# Substitutions at a nanobody's interface with RsfS

The target is RsfS, the bacterial ribosomal silencing factor. The nanobody's site on it spans strands, a helical stretch and nearby loops.

Target sequence: MSFSYQIAKKASKLAFSKKAEDILIIEIKDLTSISDYFVICTANSAIHAKTIYETILDGFISEEKPYRTEGLNNSSWIIMDYVNVVIHIFQEKERNYYSIERLWDDGNFEKFKNVE

Starting nanobody: QVQLQESGGGLVMTGGSLRLSCAVSGRTKGIGDIAWFRQAPGKEREFVSGMNWFGDSTYSADSVKDRFTISRDKTKNTVYLQMNSLKPEDTAVYYCAASLRLSPEGLYGPEDYDYWGQGTQVTVSS

Modelled complex:
Amino acid sequence: MSFSYQIAKKASKLAFSKKAEDILIIEIKDLTSISDYFVICTANSAIHAKTIYETILDGFISEEKPYRTEGLNNSSWIIMDYVNVVIHIFQEKERNYYSIERLWDDGNFEKFKNVE
Amino acid sequence: QVQLQESGGGLVMTGGSLRLSCAVSGRTKGIGDIAWFRQAPGKEREFVSGMNWFGDSTYSADSVKDRFTISRDKTKNTVYLQMNSLKPEDTAVYYCAASLRLSPEGLYGPEDYDYWGQGTQVTVSS
Repeated sequence: MSFSYQIAKKASKLAFSKKAEDILIIEIKDLTSISDYFVICTANSAIHAKTIYETILDGFISEEKPYRTEGLNNSSWIIMDYVNVVIHIFQEKERNYYSIERLWDDGNFEKFKNVE
Repeated sequence: QVQLQESGGGLVMTGGSLRLSCAVSGRTKGIGDIAWFRQAPGKEREFVSGMNWFGDSTYSADSVKDRFTISRDKTKNTVYLQMNSLKPEDTAVYYCAASLRLSPEGLYGPEDYDYWGQGTQVTVSS
């Protein structure tokens, strides 16, 4: 299990712990050099998106800082860029409008399930 | 690799209009944003106008936002810059650039862009 995949799984678990919906992990390392994985999830409000963001940020606080963070002001589409993993937190309208997972439809898709 | 080819530059009178084109070819899957930059003699390359490649969102520098419009033709993989009400201070080499980064806030710096065209000269005379 690669280090980048472990980061993607941890971020997904953290998002799930705060009730993020439709959590998707996309492996893109063979398609582009910009990152190894996208993690995409859906929030039901700006406050919910910000809560997911803070939970992920706090979950990595002793390990890594994001290279960049965008979209916090209105929280309709938040990006947390950990270089090899990029986390996208969308409100539902923006998730559907942008449909960024279609940019990588030839990648490996994993729907996150919190299996215990 | 992504390849970008600008065209449409030239000499135009103050108050005139010009439409620049940027043909995008090669490996276009995964492009996040595409933008126009310009560089006047003795100045730094500066952001003009940009857009999401995958969506319809556009953004422009304040100095041009009421005069310049970025758009694209999805069927031709071509991005345009419509420049109206041109002024002598718009004289510059105009560059098309593409970024693999996805950004909800827009990408304004040259360092944010991974691929660049050769540039096309726009000269606005009095």

The target's strands present Phe38, Trp77, Ile79 and His88 along with charged Arg68 and Glu70. Its helical stretch supplies Tyr97, Tyr98, Ile100, Leu103 and Trp104, and its loops add Ile34, Asp105 and Asp106.

All structures and binding effects here come from computation, not measurement. Numbering is sequential along each chain, with no antibody scheme applied. Each step is compared with the baseline, meaning the best design so far.

## Step 1: S57W+L102M+S103N

Regarding S57W+L102M+S103N, the prediction is much looser binding. In the baseline, binder Leu102 in CDR3 nestles among target Phe38, Trp77, His88, Ile100 and Leu103, while binder Ser57 and Ser103 hydrogen-bond to target Tyr98 and Glu70, respectively. The variant has no reliable pose. Longer side chains may crowd these spots, but their effects cannot be separated.

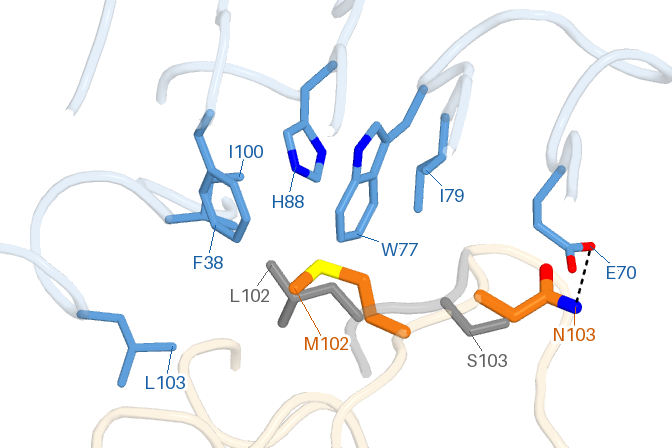
L102M+S103N, with old side chains gray, new ones orange and target residues blue, including Phe38, Glu70 and Trp77. Here and below, any dashes link polar atoms that lie close in one sampled model; the text counts only contacts that most of the models share.

## Step 2: N52G+L100E+P104G

With N52G+L100E+P104G, the binder is expected to bind far less tightly. Binder Asn52 only grazes target Tyr98, but binder Leu100 rests on target Ile34, and binder Pro104 on target Glu70, Trp77 and Ile79. No convincing complex emerges afterward. Glutamate plausibly suits Ile34 poorly, and the glycines may loosen the loops.

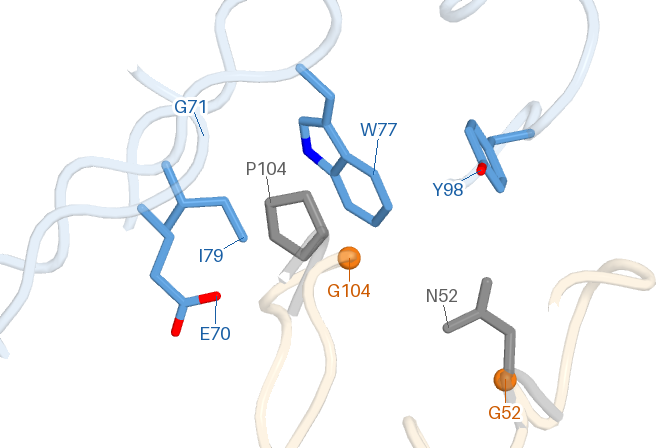
N52G+P104G overlaid on the baseline pose, with target Glu70, Trp77, Ile79 and Tyr98.

## Step 3: N52R

The predicted affinity with N52R roughly equals the baseline's. In CDR2, arginine reaches further than asparagine and lies against target Trp77 and Tyr98, while binder Arg101 loses its packing against target Arg68. The gain and loss may cancel, and the baseline stays as it is.

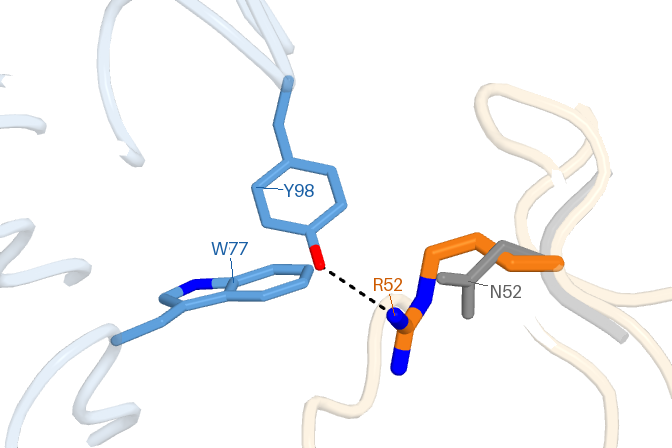
N52R beside target Trp77 and Tyr98.

## Step 4: R27F+G30P+L100I

The R27F+G30P+L100I variant is modelled as a much weaker binder. It cannot be placed with confidence, so any explanation is inferred. In CDR1, phenylalanine cannot reproduce binder Arg27's hydrogen bond to the backbone of target Leu31, and proline may distort the loop near target Trp104. In CDR3, isoleucine changes the shape offered to target Ile34.

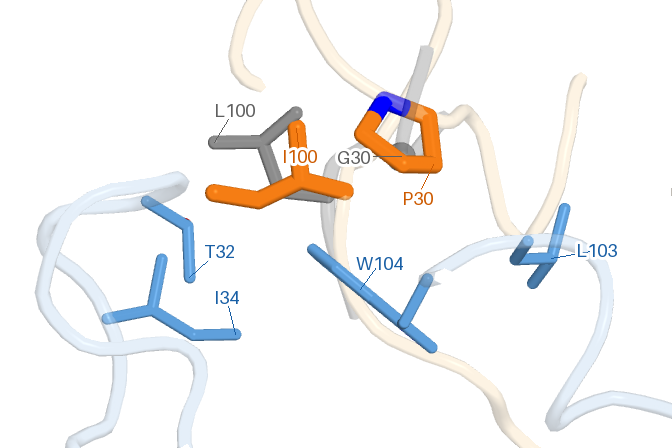
G30P+L100I with target Thr32, Ile34, Leu103 and Trp104.

## Step 5: R101E+P104K+E105Q

As far as predicted binding goes, R101E+P104K+E105Q is highly detrimental. The baseline puts like charges together: binder Arg101 near target Arg68, and binder Glu105 near target Glu70. These substitutions should ease that repulsion, yet they yield no dependable pose. Lysine may be too costly where the binder's proline met target Trp77 and Ile79, though it is not tested alone.

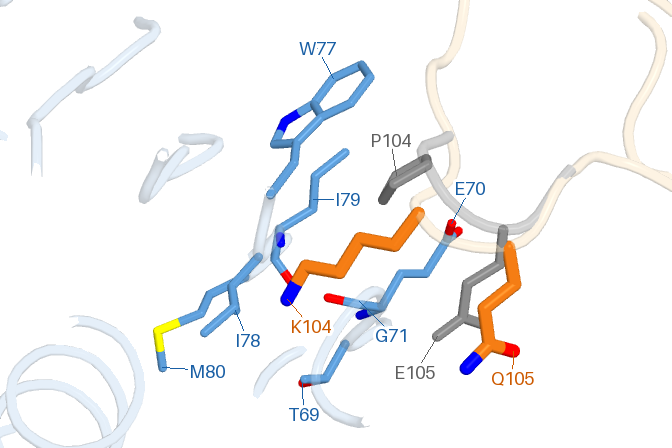
P104K+E105Q overlaid on the baseline pose, with target Glu70, Gly71, Trp77 and Ile79.

## Step 6: S103H

Due to S103H, the computed interaction is undermined. Binder Ser103 hydrogen-bonds to target Glu70, and with histidine the binding geometry becomes uncertain. Histidine can also donate a hydrogen bond, so the difficulty may be fitting its ring into this version of CDR3.

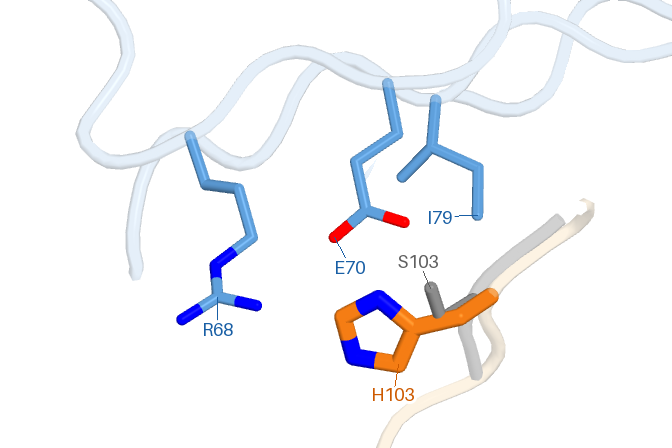
S103H with target Arg68, Glu70 and Ile79.

## Step 7: K29R+F54I+D56I

As for K29R+F54I+D56I, the nanobody is predicted to bind much more loosely. In the baseline, binder Lys29 forms a salt bridge with target Asp105, binder Phe54 sits against target Trp77, Tyr98, Ile100 and Leu103, and binder Asp56 hydrogen-bonds to target Tyr97. The variant's placement is unclear. Arginine keeps the charge, but the isoleucines give up an aromatic face and a polar group, either of which could matter.

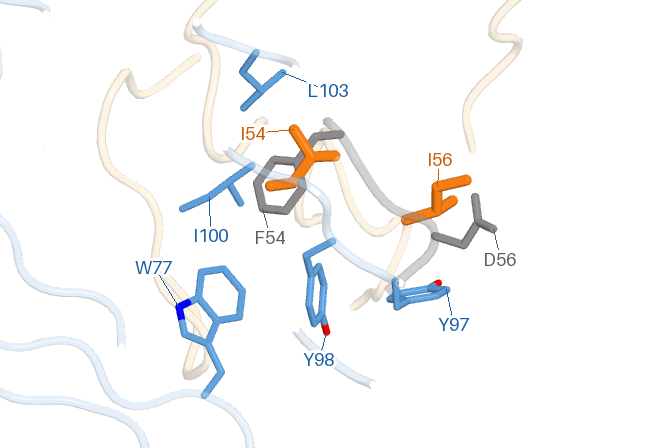
F54I+D56I with target Trp77, Tyr97, Tyr98, Ile100 and Leu103.

## Step 8: F54M+S57A+L102Y

With F54M+S57A+L102Y, binding is expected to be far less tight. The binder loses both the Phe54 ring and the Ser57 hydroxyl that meet target Tyr98, and tyrosine may be too large for the space its Leu102 occupies. Without a trustworthy complex, all remain possible causes.

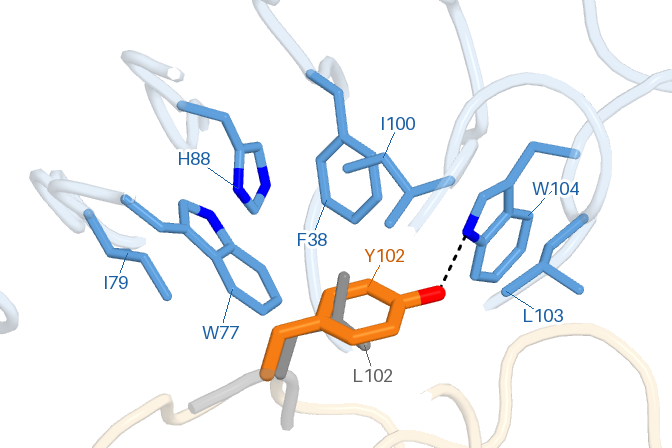
L102Y among target Phe38, Trp77, His88, Ile100 and Leu103.

## Step 9: L102K+S103E+E105S

The computed affinity of L102K+S103E+E105S trails the baseline's by a wide margin. No clear binding mode results. Likely liabilities are a lysine in the largely nonpolar pocket around target Phe38 and a glutamate facing target Glu70. Serine may also be too short to keep binder Glu105's hydrogen bond to the backbone of target Gly71.

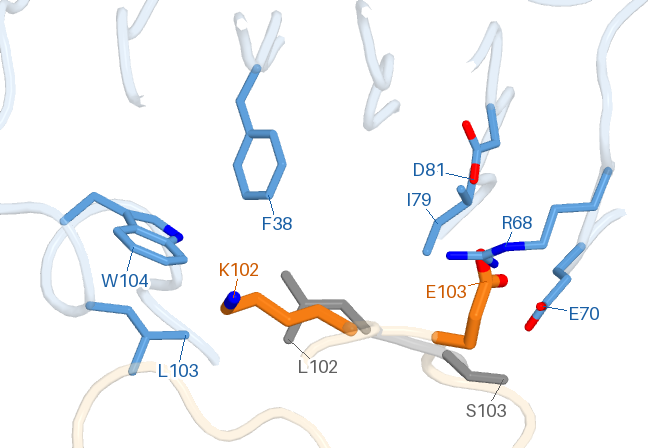
L102K+S103E overlaid on the baseline pose, with target Phe38, Arg68, Glu70 and Ile79.

## Step 10: N52R+S103H+P104V

The N52R+S103H+P104V variant is predicted to be a stronger binder, and it becomes the baseline. Binder Arg52 packs against and hydrogen-bonds to target Tyr98. Binder His103 keeps serine's hydrogen bond to target Glu70 and adds packing there. Binder Val104 retains proline's contacts, reaches target Gly71 and makes a backbone hydrogen bond to Glu70, plausibly because valine has the backbone NH that proline lacks.

Elsewhere, binder Arg27 settles against target Trp104, binder Ser57 loses its bond to target Tyr98, and binder Arg101 no longer meets the like-charged target Arg68.

Alone, N52R is about neutral and S103H harmful in the predictions. Valine may let the loop accommodate histidine, but P104V is never isolated, so the credit belongs to the combination.

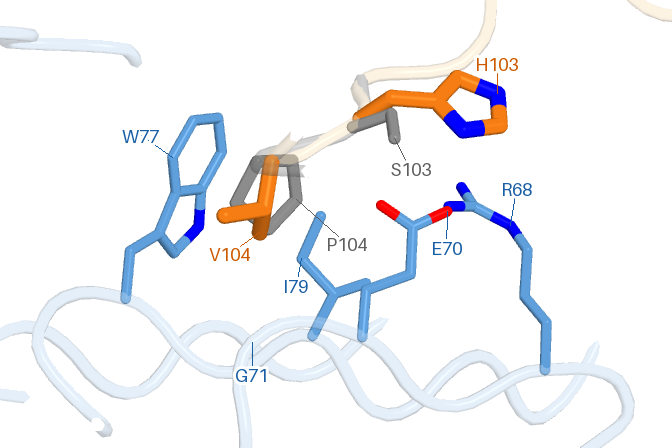
S103H+P104V with target Arg68, Glu70, Gly71, Trp77 and Ile79.

## Step 11: L102I+H103F+V104A

For modelled binding, L102I+H103F+V104A is strongly detrimental. Binder Ile102 touches the same pocket residues as leucine but loses the backbone hydrogen bond to target Arg68. Binder Phe103 lies against target Arg68 and Glu70 without histidine's hydrogen bond, and binder Ala104 keeps its backbone bond but stops packing against target Glu70 and Gly71. A new backbone bond from binder Glu105 to Glu70 apparently cannot compensate.

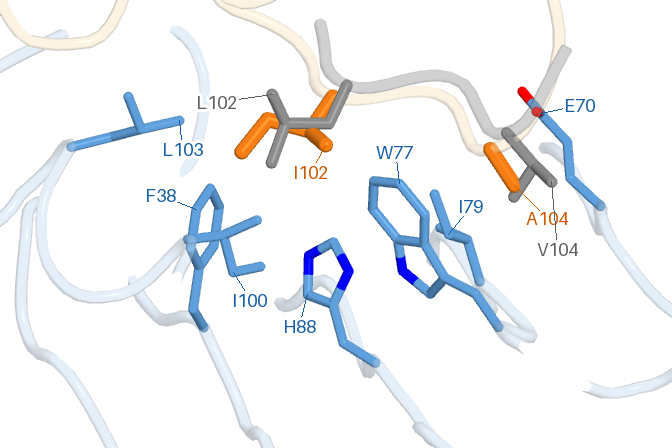
L102I+V104A with target Phe38, Glu70, Trp77, Ile79 and His88.

## Step 12: R27L+K29Y+L102Q

Due to R27L+K29Y+L102Q, the predicted interaction is severely weakened. In this baseline, binder Arg27 and Lys29 form salt bridges with target Asp106 and Asp105, respectively. The variant removes those positive charges and replaces the pocket-filling leucine with a polar amide. Either change could explain why it finds no settled position.

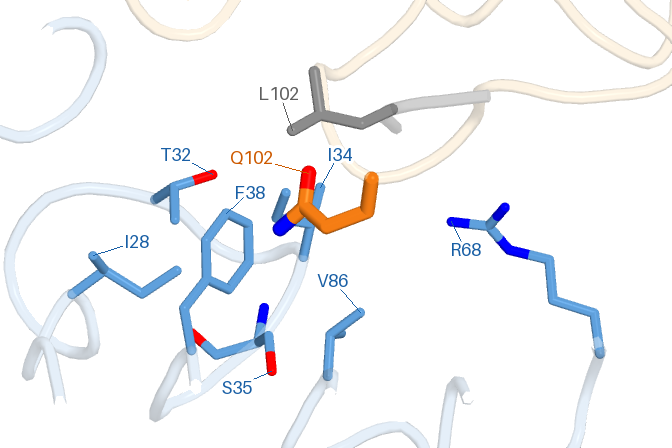
L102Q overlaid on the baseline pose, with target Ile34, Phe38 and Arg68.

## Step 13: F54G+D56G+L100K

In the case of F54G+D56G+L100K, much looser binding is expected. Binder Asp56 now only brushes target Tyr97, so losing the binder's Phe54 ring and placing lysine by target Ile34 look like the larger costs. The glycines could also make CDR2 floppy, but the modelled complex is too uncertain to say.

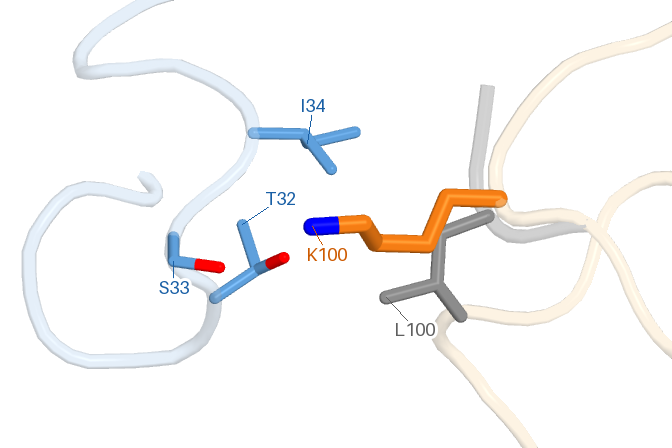
L100K overlaid on the baseline pose, with target Thr32, Ser33 and Ile34.

## Step 14: R27I+G30S+V104F

With R27I+G30S+V104F, the nanobody is expected to hold the target far less tightly. Isoleucine cannot keep binder Arg27's salt bridge to target Asp106, and phenylalanine may overfill valine's place beside target Trp77 and Ile79. Binder Gly30 makes little contact, though serine could restrict its backbone. There is no credible pose to distinguish these effects.

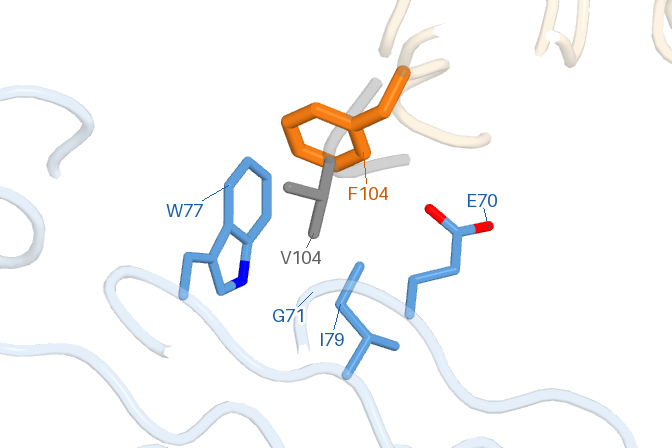
V104F overlaid on the baseline pose, with target Glu70, Gly71, Trp77 and Ile79.

## Step 15: G55A

The predicted affinity conferred by G55A exceeds the baseline's, and the substitution is carried forward. Binder Gly55 in CDR2 has no consistent target contact, whereas alanine rests against target Tyr98. The gain belongs to this substitution alone, probably because its methyl group covers some aromatic surface. Alanine may also steady the loop.

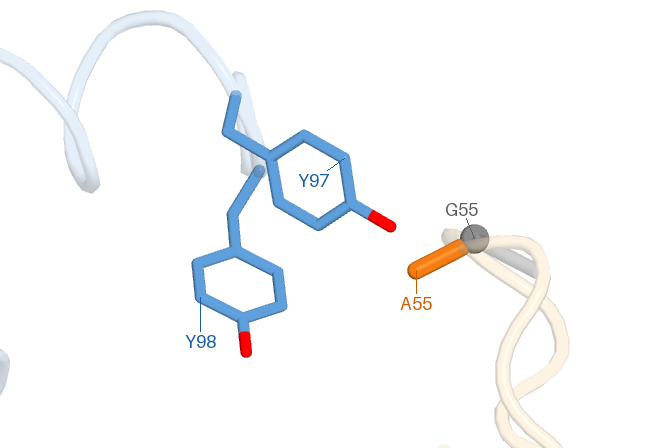
G55A beside target Tyr97 and Tyr98.

## Step 16: K29R+F54D+A55I

The K29R+F54D+A55I variant is computed to be a much weaker binder. Binder Arg29 loses lysine's salt bridge to target Asp105 despite carrying the same charge. Binder Asp54 keeps only target Leu103 from phenylalanine's hydrophobic patch. Binder Ile55 does extend to target Tyr97, and binder Arg52 to target Trp77, but the losses seem to outweigh these additions.

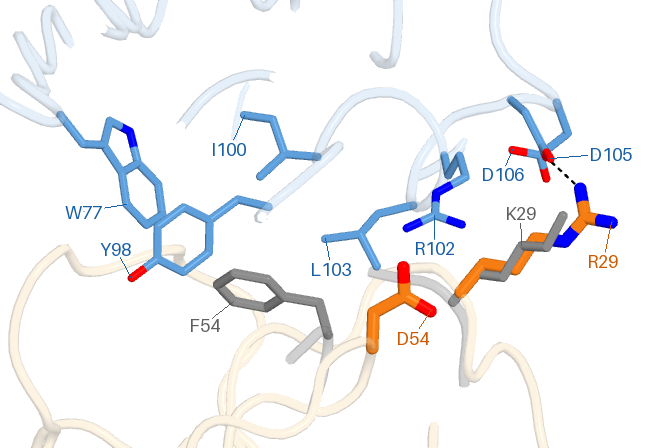
K29R+F54D with target Trp77, Tyr98, Leu103, Asp105 and Asp106.

## Step 17: K29E

As far as predicted binding goes, K29E is very damaging. Binder Lys29 lies against target Leu103 and pairs with target Asp105, and with glutamate the binder has no well-defined placement. The likely reason is that attraction turns into repulsion from the target's Asp105 and Asp106.

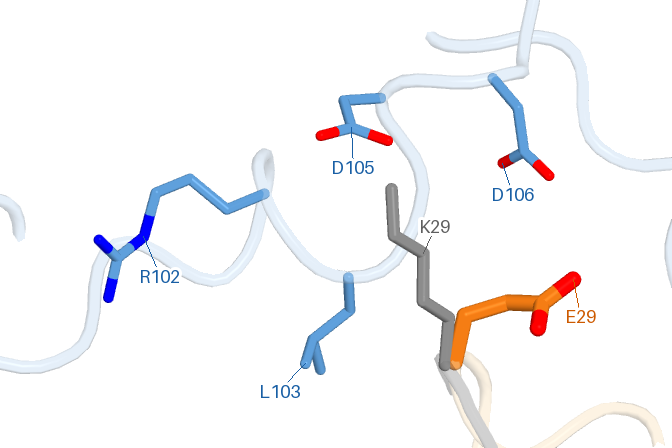
K29E overlaid on the baseline pose, with target Arg102, Leu103, Asp105 and Asp106.

## Step 18: G30K+H103A+V104F

Due to G30K+H103A+V104F, the modelled interaction is badly undermined. Where glycine made little contact, binder Lys30 gains a salt bridge to target Asp106, packing against target Trp104 and a hydrogen bond to the backbone of target Leu103. However, binder Ala103 loses the hydrogen bond to target Glu70, and binder Phe104 trades packing against target Glu70 and Ile79 for Asn74. Binder Arg27 and Leu102 also lose target Trp104 and Leu103, respectively. The CDR1 gains apparently cannot pay for a disturbed CDR3.

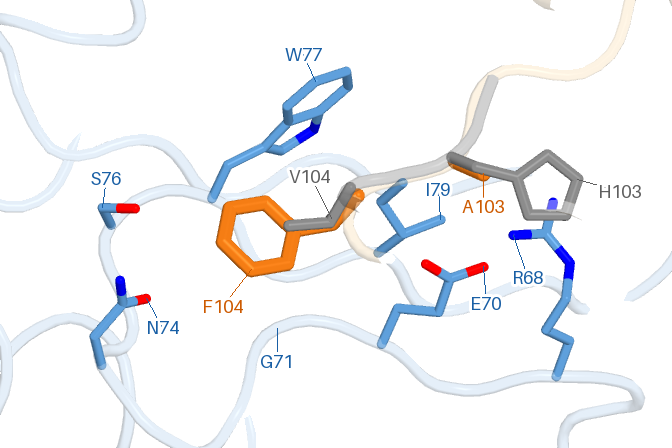
H103A+V104F with target Arg68, Glu70, Asn74, Trp77 and Ile79.

## The best design: N52R+G55A+S103H+P104V

The best design combines steps 10 and 15. It is predicted to bind far better than the starting nanobody, with moderate confidence in the modelled interface.

Final sequence: QVQLQESGGGLVMTGGSLRLSCAVSGRTKGIGDIAWFRQAPGKEREFVSGMRWFADSTYSADSVKDRFTISRDKTKNTVYLQMNSLKPEDTAVYYCAASLRLHVEGLYGPEDYDYWGQGTQVTVSS

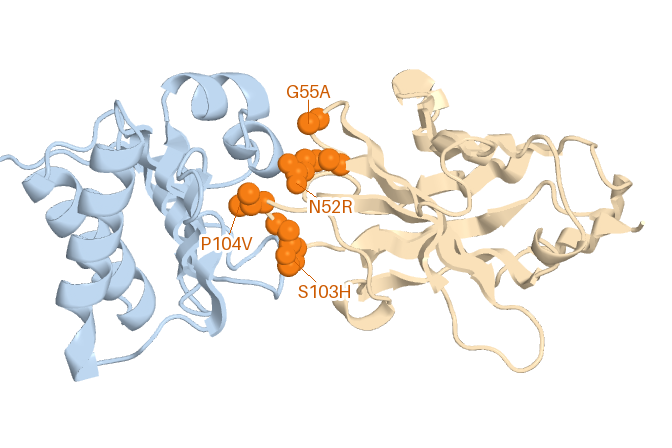
The whole final complex, with the target pale blue, the binder pale orange and the side chains of N52R+G55A+S103H+P104V as orange spheres.

## What RsfS wants from a binder

In the binder's CDR3, the predictions favor Leu102 in the pocket by target Trp77, His88, Ile100 and Leu103, with its backbone bonded to target Arg68. Binder Leu100 covers target Ile34. Hydrogen-bonding His103 and compact, nonpolar Val104 on the binder engage target Glu70, and are favored as a set with binder Arg52.

In CDR2, they favor aromatic Phe54 on the target's hydrophobic patch, with Arg52 and small Ala55 against target Tyr98. In CDR1, they favor positive Arg27 and Lys29 opposite target Asp106 and Asp105.

The clearest things to avoid are an acidic residue at binder position 29 and S103H on its own. The predictions also disfavor charged or polar replacements for binder Phe54, Leu100 and Leu102, and bulky side chains at binder position 104. Even conservative replacements for those leucines appear only in poorly performing variants. That evidence comes from combined substitutions, so it is less certain for any one position.